# A nanobody against an SCP2 domain, swap by swap

Our target was an SCP2 domain-containing protein from the bacterial family Alcaligenaceae. The site combined a helical face near the N-terminus, a neighboring strand and the C-terminal tail.

The target sequence: MIDMLWRETLMLKVNTDERLVWRGRHLSTSFLLQVDQAEYVIQISAGRIATVKKGPFPIADWVFALRASEAAWLEFLKPLPKPGFHDVMAMLKLKQLKMEGDLYPLMSHLLYFKDVLASVRRCEVAV

The starting nanobody: QVQLVESGGGLVQAGGSLRLSCAASGFIFRIDAWAWYRQAPGKQRELVAAIFRNGKIIYADFVKGRFTISRGNAKNTVYLQMNSLSVEDTAVYYCATIVVDEDEESAMYWGQGTQVTVSS

Folding the sequences together gives this model.
Amino acid sequence: MIDMLWRETLMLKVNTDERLVWRGRHLSTSFLLQVDQAEYVIQISAGRIATVKKGPFPIADWVFALRASEAAWLEFLKPLPKPGFHDVMAMLKLKQLKMEGDLYPLMSHLLYFKDVLASVRRCEVAV
Amino acid sequence: QVQLVESGGGLVQAGGSLRLSCAASGFIFRIDAWAWYRQAPGKQRELVAAIFRNGKIIYADFVKGRFTISRGNAKNTVYLQMNSLSVEDTAVYYCATIVVDEDEESAMYWGQGTQVTVSS
Repeated sequence: MIDMLWRETLMLKVNTDERLVWRGRHLSTSFLLQVDQAEYVIQISAGRIATVKKGPFPIADWVFALRASEAAWLEFLKPLPKPGFHDVMAMLKLKQLKMEGDLYPLMSHLLYFKDVLASVRRCEVAV
Repeated sequence: QVQLVESGGGLVQAGGSLRLSCAASGFIFRIDAWAWYRQAPGKQRELVAAIFRNGKIIYADFVKGRFTISRGNAKNTVYLQMNSLSVEDTAVYYCATIVVDEDEESAMYWGQGTQVTVSS
């Protein structure tokens, strides 16, 4: 379930949100998103999600990493997360998420990244 | 390399129905998702519906049970059945897909769009 959100739903939501893409228009970067043992490298090109690649990755080739458990990410992804899980900075403060690498792209576009990561929260899945 | 072709758009009276179709061609290792988007003049392109390879489906809130996304029996096709259409549904409708290569790298591809016009 969470694999589908990062690999597919993220592109579907972000790449057509014109205001969000515009806010990230000067940002091209890559980052690792880790969910327990699963790794995803997300490439951003001028504010759009260009690719998502699933690991494992023998060579670390990303600018920064966001690492958390599946339980932490699932709470973050709820429509109304618990306090402390509502964004990545709150999760970092509670030690539920770890940040590594060159954090300048993240911190210089923090609201962009918060909105990108939250974009998949309101996905209603029908079978 | 991957090409998407939409069909089924046109002019329809309010309350009417249309069925949009999209076919993907080219070298395709695996399709993990299909989506329909729409864009009315002066508005952002917005997700209408998506269907994933595992069969899960997403609808936008404005659909309210009026539209149905489905995969065709023919490989590499997707449909959008649109019922109870109103003037607010007038837009260019775009098909999109997420294609995955042998290295598990996903990328998004778009069709050129098909016009849907709902008259009162």

Every structure and binding effect here was computed, and none was measured. Residues are numbered sequentially along each chain, without an antibody scheme.

At the start, the nanobody's CDRs and framework covered the target's helical face from M4 to E18. CDR3 also ran along the strand, and CDR2 reached the tail. Each mutant was built on the current lead, meaning the best design up to that point.

## Along the strand and its neighboring helix

The first mutant was I57→W + E105→D. Binder I57 had shared a backbone hydrogen bond with target A126, while E105 had rested against target T51 and K53. Predicted binding was greatly reduced. No reliable bound arrangement emerged, so there were no new contacts to inspect, and neither swap could be singled out.

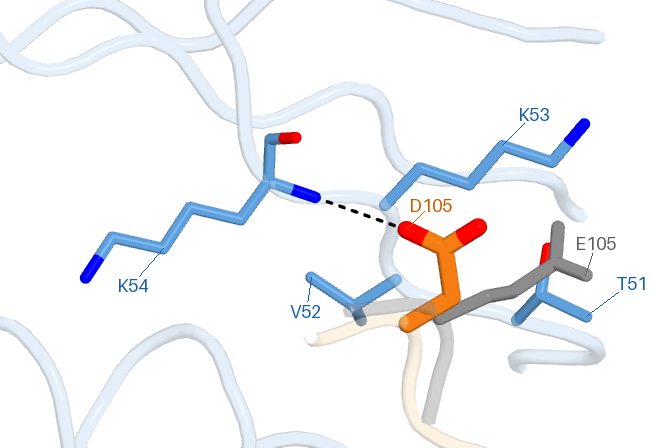
Binder E105→D beside target T51, V52, K53 and K54, with the old side chain gray, the new one orange and the target's residues blue. Each close-up shows one of several predicted models, with close polar atoms joined by dashes; the description keeps to bonds found in a majority of the models.

Next came A107→S, in CDR3, where the alanine had only grazed target M11 and A50. The modelled interaction got stronger, and this became the current lead. Serine kept those light contacts and also brushed target T51. A small polar group may have suited the strand's edge, though the contacts offered little explanation.

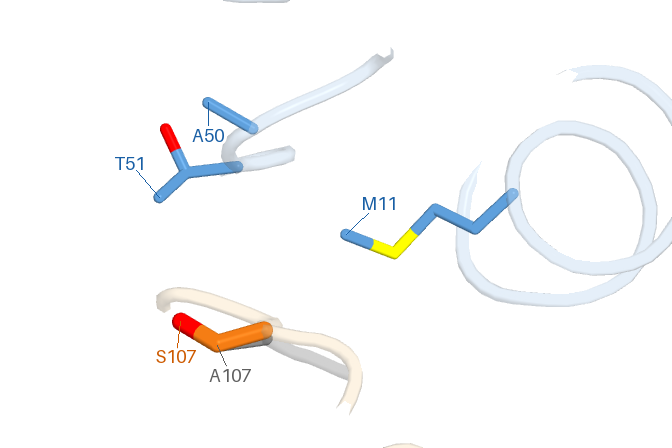
Binder A107→S with target M11, A50 and T51.

D103→T + S106→T changed the same loop. Binder D103 had lightly touched target K53 and K54, and S106 had paired its backbone with target V52. Together the swaps were computed to be unfavorable. T106 added a hydrogen bond to target R7's backbone and contact with M11, but binder E104 lost its backbone bond to target K54. Disturbed strand pairing may have outweighed the gains.

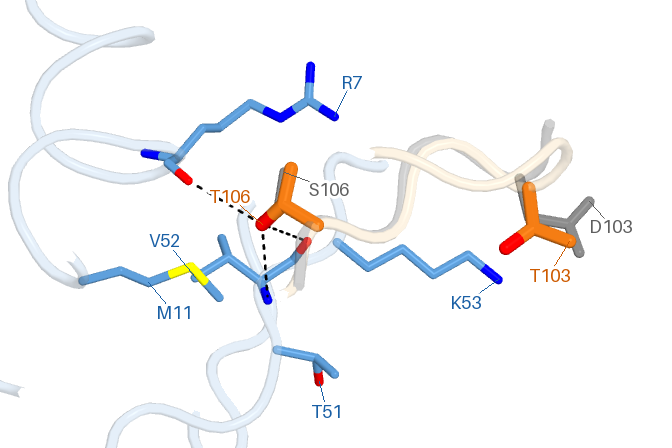
Binder D103→T + S106→T with target R7, M11, T51, V52 and K53.

## The helix's nonpolar patch and its charged rim

In I57→V + M108→F, the original isoleucine had by now only skimmed target A126, while the CDR3 methionine had lain against target M11 and L12. This mutant was expected to be a much weaker binder. V57 grazed target V125, and F108 kept the methionine's partners while adding N15. A rigid ring may have fitted less well than a flexible chain, but its effect was not isolated.

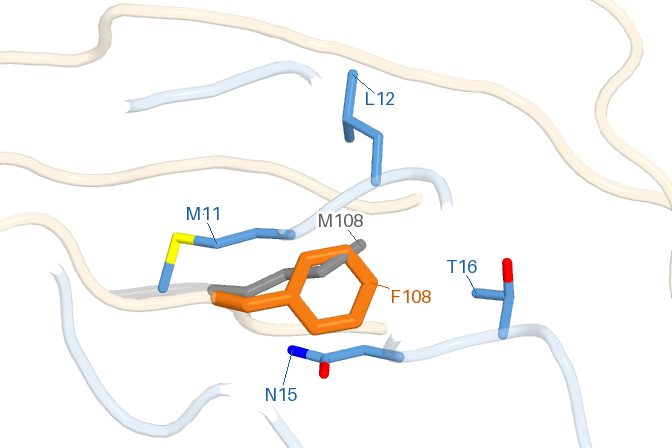
Binder M108→F with target M11, L12, N15 and T16.

I98→H + M108→L replaced CDR3 residues that had both covered target M11 and L12, with I98 also meeting E8. The modelled interaction got far weaker, and the nanobody could not be placed with confidence. Pressing a polar histidine against this greasy patch was one plausible cause, although leucine could have contributed.

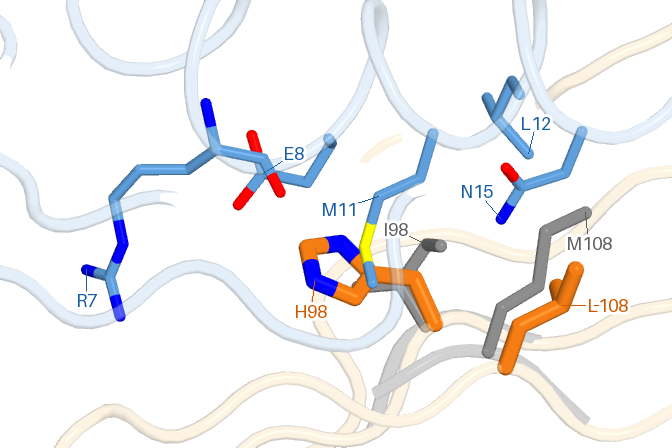
Binder I98→H + M108→L, laid onto the earlier design's pose, with target R7, E8, M11, L12 and N15.

At the rim, E104→D shortened a glutamate that had formed a salt bridge with target R7 and used its backbone to hydrogen-bond to R7 and K54. Predicted binding was reduced. Aspartate kept the salt bridge and the K54 bond but lost the backbone bond to R7. Perhaps the shorter acid had to strain the loop to reach its partner.

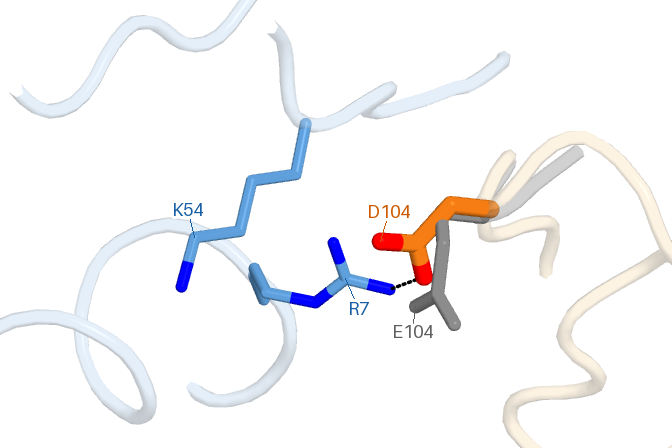
Binder E104→D with target R7 and K54.

Then M108→L was tried alone, replacing the methionine that had lain over target M11 and L12. The swap was computed to be unfavorable. Leucine made only glancing contact with M11, L12 and N15, although elsewhere the binder regained contacts with target T16 and A126. Methionine's longer, unbranched chain probably followed this surface more closely.

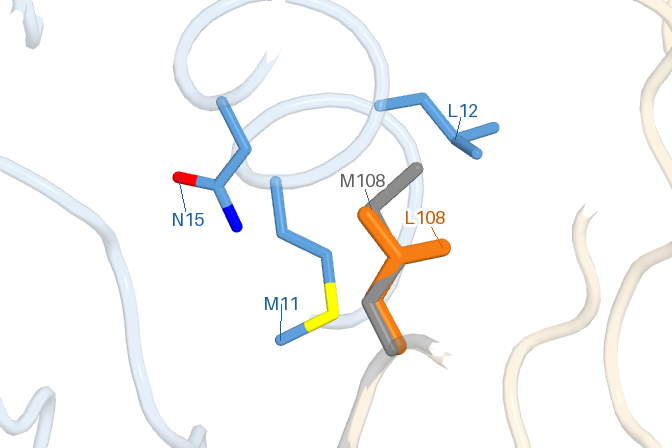
Binder M108→L with target M11, L12 and N15.

F52→R + V100→W altered CDR2 and CDR3. Binder F52 had sat against target M4, E8 and L12, while V100 had just reached target R7. Predicted binding fell sharply. R52 formed a salt bridge with target E8 and a hydrogen bond to T9, and W100 leaned on R7. Meanwhile, binder E104 lost its bonds to R7, and K56 left target M4. The new interactions apparently could not repay those they displaced.

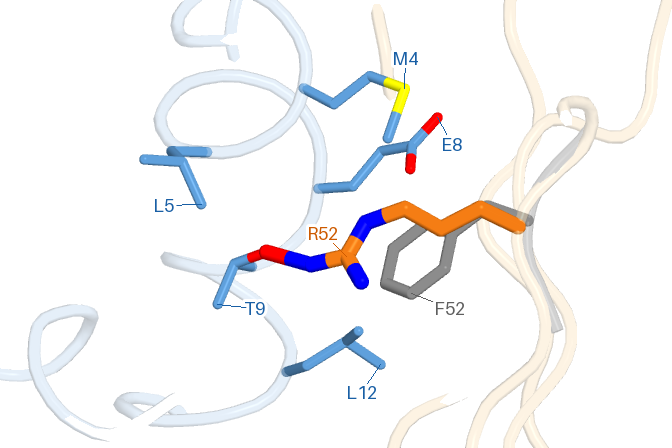
Binder F52→R with target M4, L5, E8, T9 and L12.

I98→R changed only the isoleucine that had nestled among target E8, M11 and L12. The result was expected to bind far more weakly, and no dependable complex emerged. Although E8 offered an opposite charge, arginine was probably too long and too polar for a space lined by methionine and leucine.

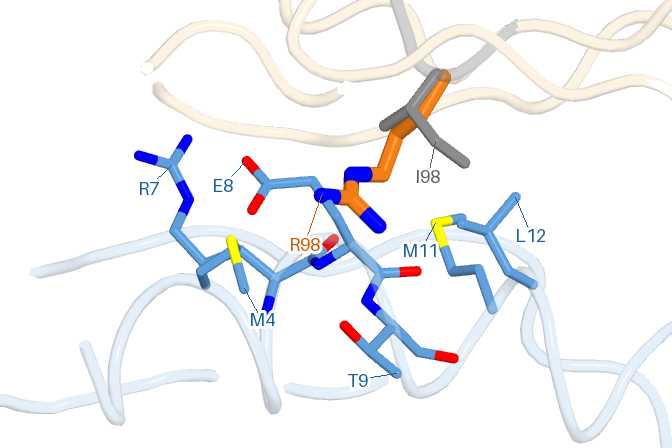
Binder I98→R, laid onto the earlier design's pose, with target M4, R7, E8, T9, M11 and L12.

In I58→F + I98→V, the CDR2 isoleucine had made faint contact with target C123, and I98 had again sat among target E8, M11 and L12. Predicted binding was improved, and both swaps entered the current lead. F58 brushed target E124, while V98 kept the isoleucine's partners. Unlike histidine or arginine, valine stayed compact and nonpolar, which likely suited the patch, but either swap could have supplied the gain.

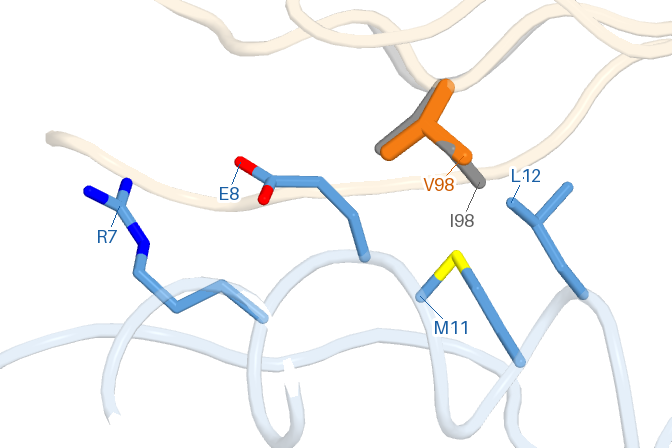
Binder I98→V with target R7, E8, M11 and L12.

On this new background, E104→D came up again, with the glutamate still bonded to target R7 and K54. The modelled interaction got much weaker. This time aspartate retained the salt bridge and the backbone bonds, so the contacts did not explain the loss. On both backgrounds, preserving the charge was not enough.

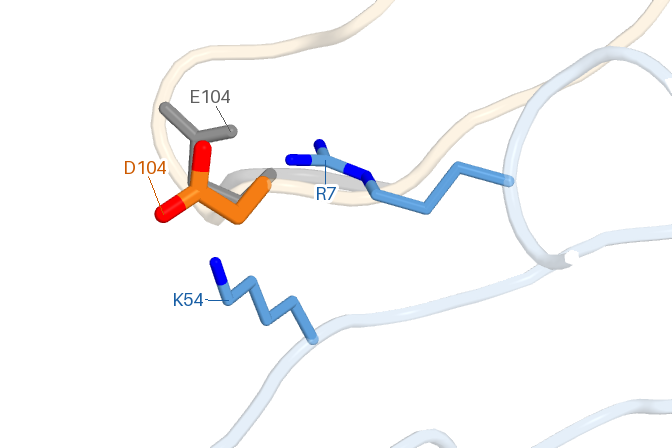
Binder E104→D alongside target R7 and K54.

## Around the start of the helix and the tail

K56→T + V100→T replaced a CDR2 lysine that had lain against target M1, M4 and V125, and a valine that had skimmed target R7. The pair was computed to be favorable and was carried into the current lead. T56 kept M4 and V125 but let go of M1, and T100 still only grazed R7. Removing a long, charged chain from nonpolar neighbors may have helped, though the swaps were never separated.

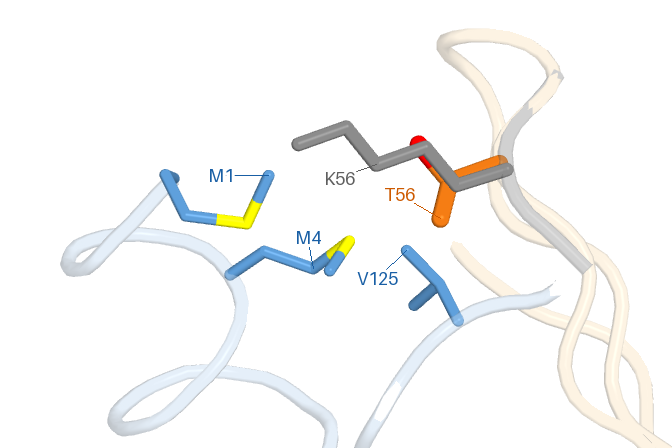
Binder K56→T with target M1, M4 and V125.

In D32→Y + I57→V, the CDR1 aspartate had pressed against the like-charged target E8, and I57 had lightly touched target V125 and A126. This mutant was expected to be a far weaker binder. Y32 contacted target R7 and E8 and hydrogen-bonded to R7, while V57 made a backbone bond with A126. Despite further gains elsewhere, binder T56 lost target M4 and V98 lost E8, suggesting that the nanobody had shifted on the helix.

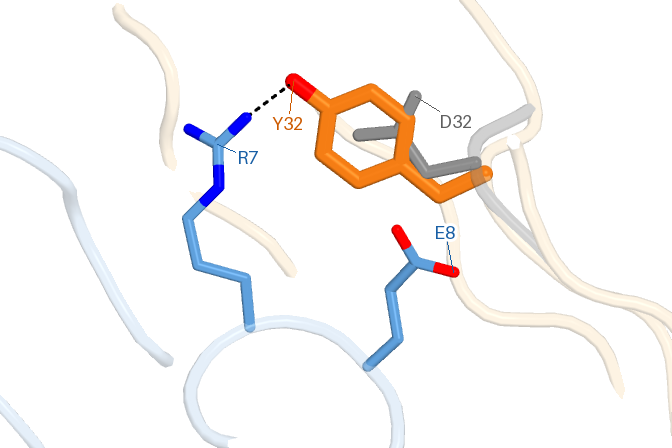
Binder D32→Y with target R7 and E8.

I57→L + S106→T changed the isoleucine skimming target V125 and A126 and the serine backbone-paired with target V52. The modelled interaction got weaker. L57 only brushed V125. T106 kept the pairing and again bonded to target R7's backbone, but binder A33 lost contact with target E8. Threonine's extra methyl group may have crowded this spot, although it was never tested alone.

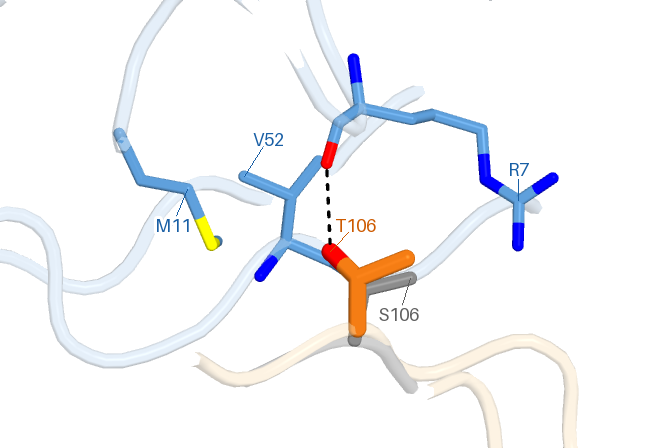
Binder S106→T with target R7, M11 and V52.

D32→Y + A50→L replaced the aspartate beside target E8 and a CDR2 alanine that had scarcely reached target L12. The combination was computed to be strongly unfavorable. Y32 again engaged target R7 and E8, and L50 settled against L12. However, binder F52 lost L12 and T56 lost target M4. The added bulk seemed to displace existing contacts, and either swap might have been responsible.

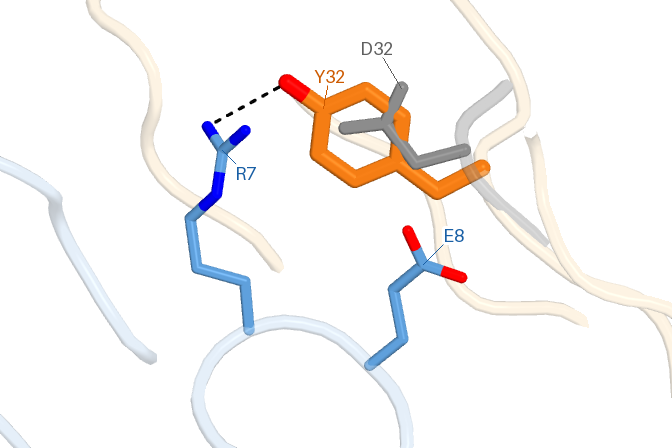
Binder D32→Y alongside target R7 and E8.

## The interface as a whole

The best design carried K56→T + I58→F + I98→V + V100→T + A107→S. Its predicted binding was greatly improved over the start, and its interface was modelled with confidence.

Its sequence: QVQLVESGGGLVQAGGSLRLSCAASGFIFRIDAWAWYRQAPGKQRELVAAIFRNGTIFYADFVKGRFTISRGNAKNTVYLQMNSLSVEDTAVYYCATVVTDEDEESSMYWGQGTQVTVSS

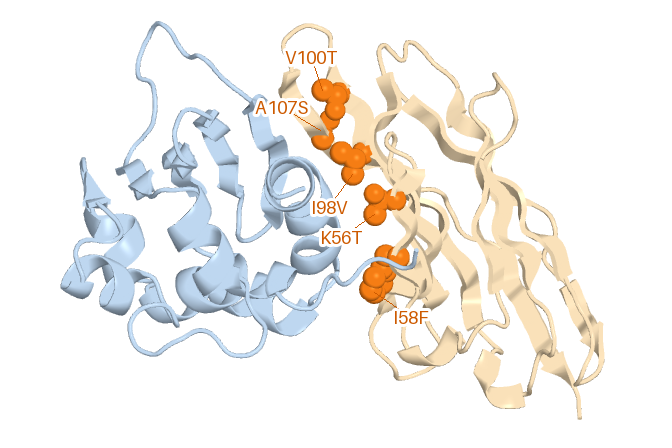
The whole final complex, with the target pale blue, the binder pale orange and the side chains that differ from the start as orange spheres.

So what did this target want? The predictions favored close, nonpolar cover for its M4, M11 and L12: an aromatic ring at binder position 52, a compact aliphatic residue at 98 and a flexible methionine at 108. Framework Y37 and W110 extended that cover to target T16. Along the strand, they favored backbone pairing through binder S106 and E104, with a full-length glutamate reaching target R7. Small polar residues suited binder position 107 and, as a pair, 56 and 100.

The predictions argued against putting arginine at binder position 98, shortening E104 or trading M108 for leucine. Less certainly, because the swaps came in pairs, they also disfavored charge at 52, histidine at 98, threonine at 106 and added bulk at 32, 50, 100 or 108. Preserving the existing fit on the helix and strand generally fared better than adding contacts.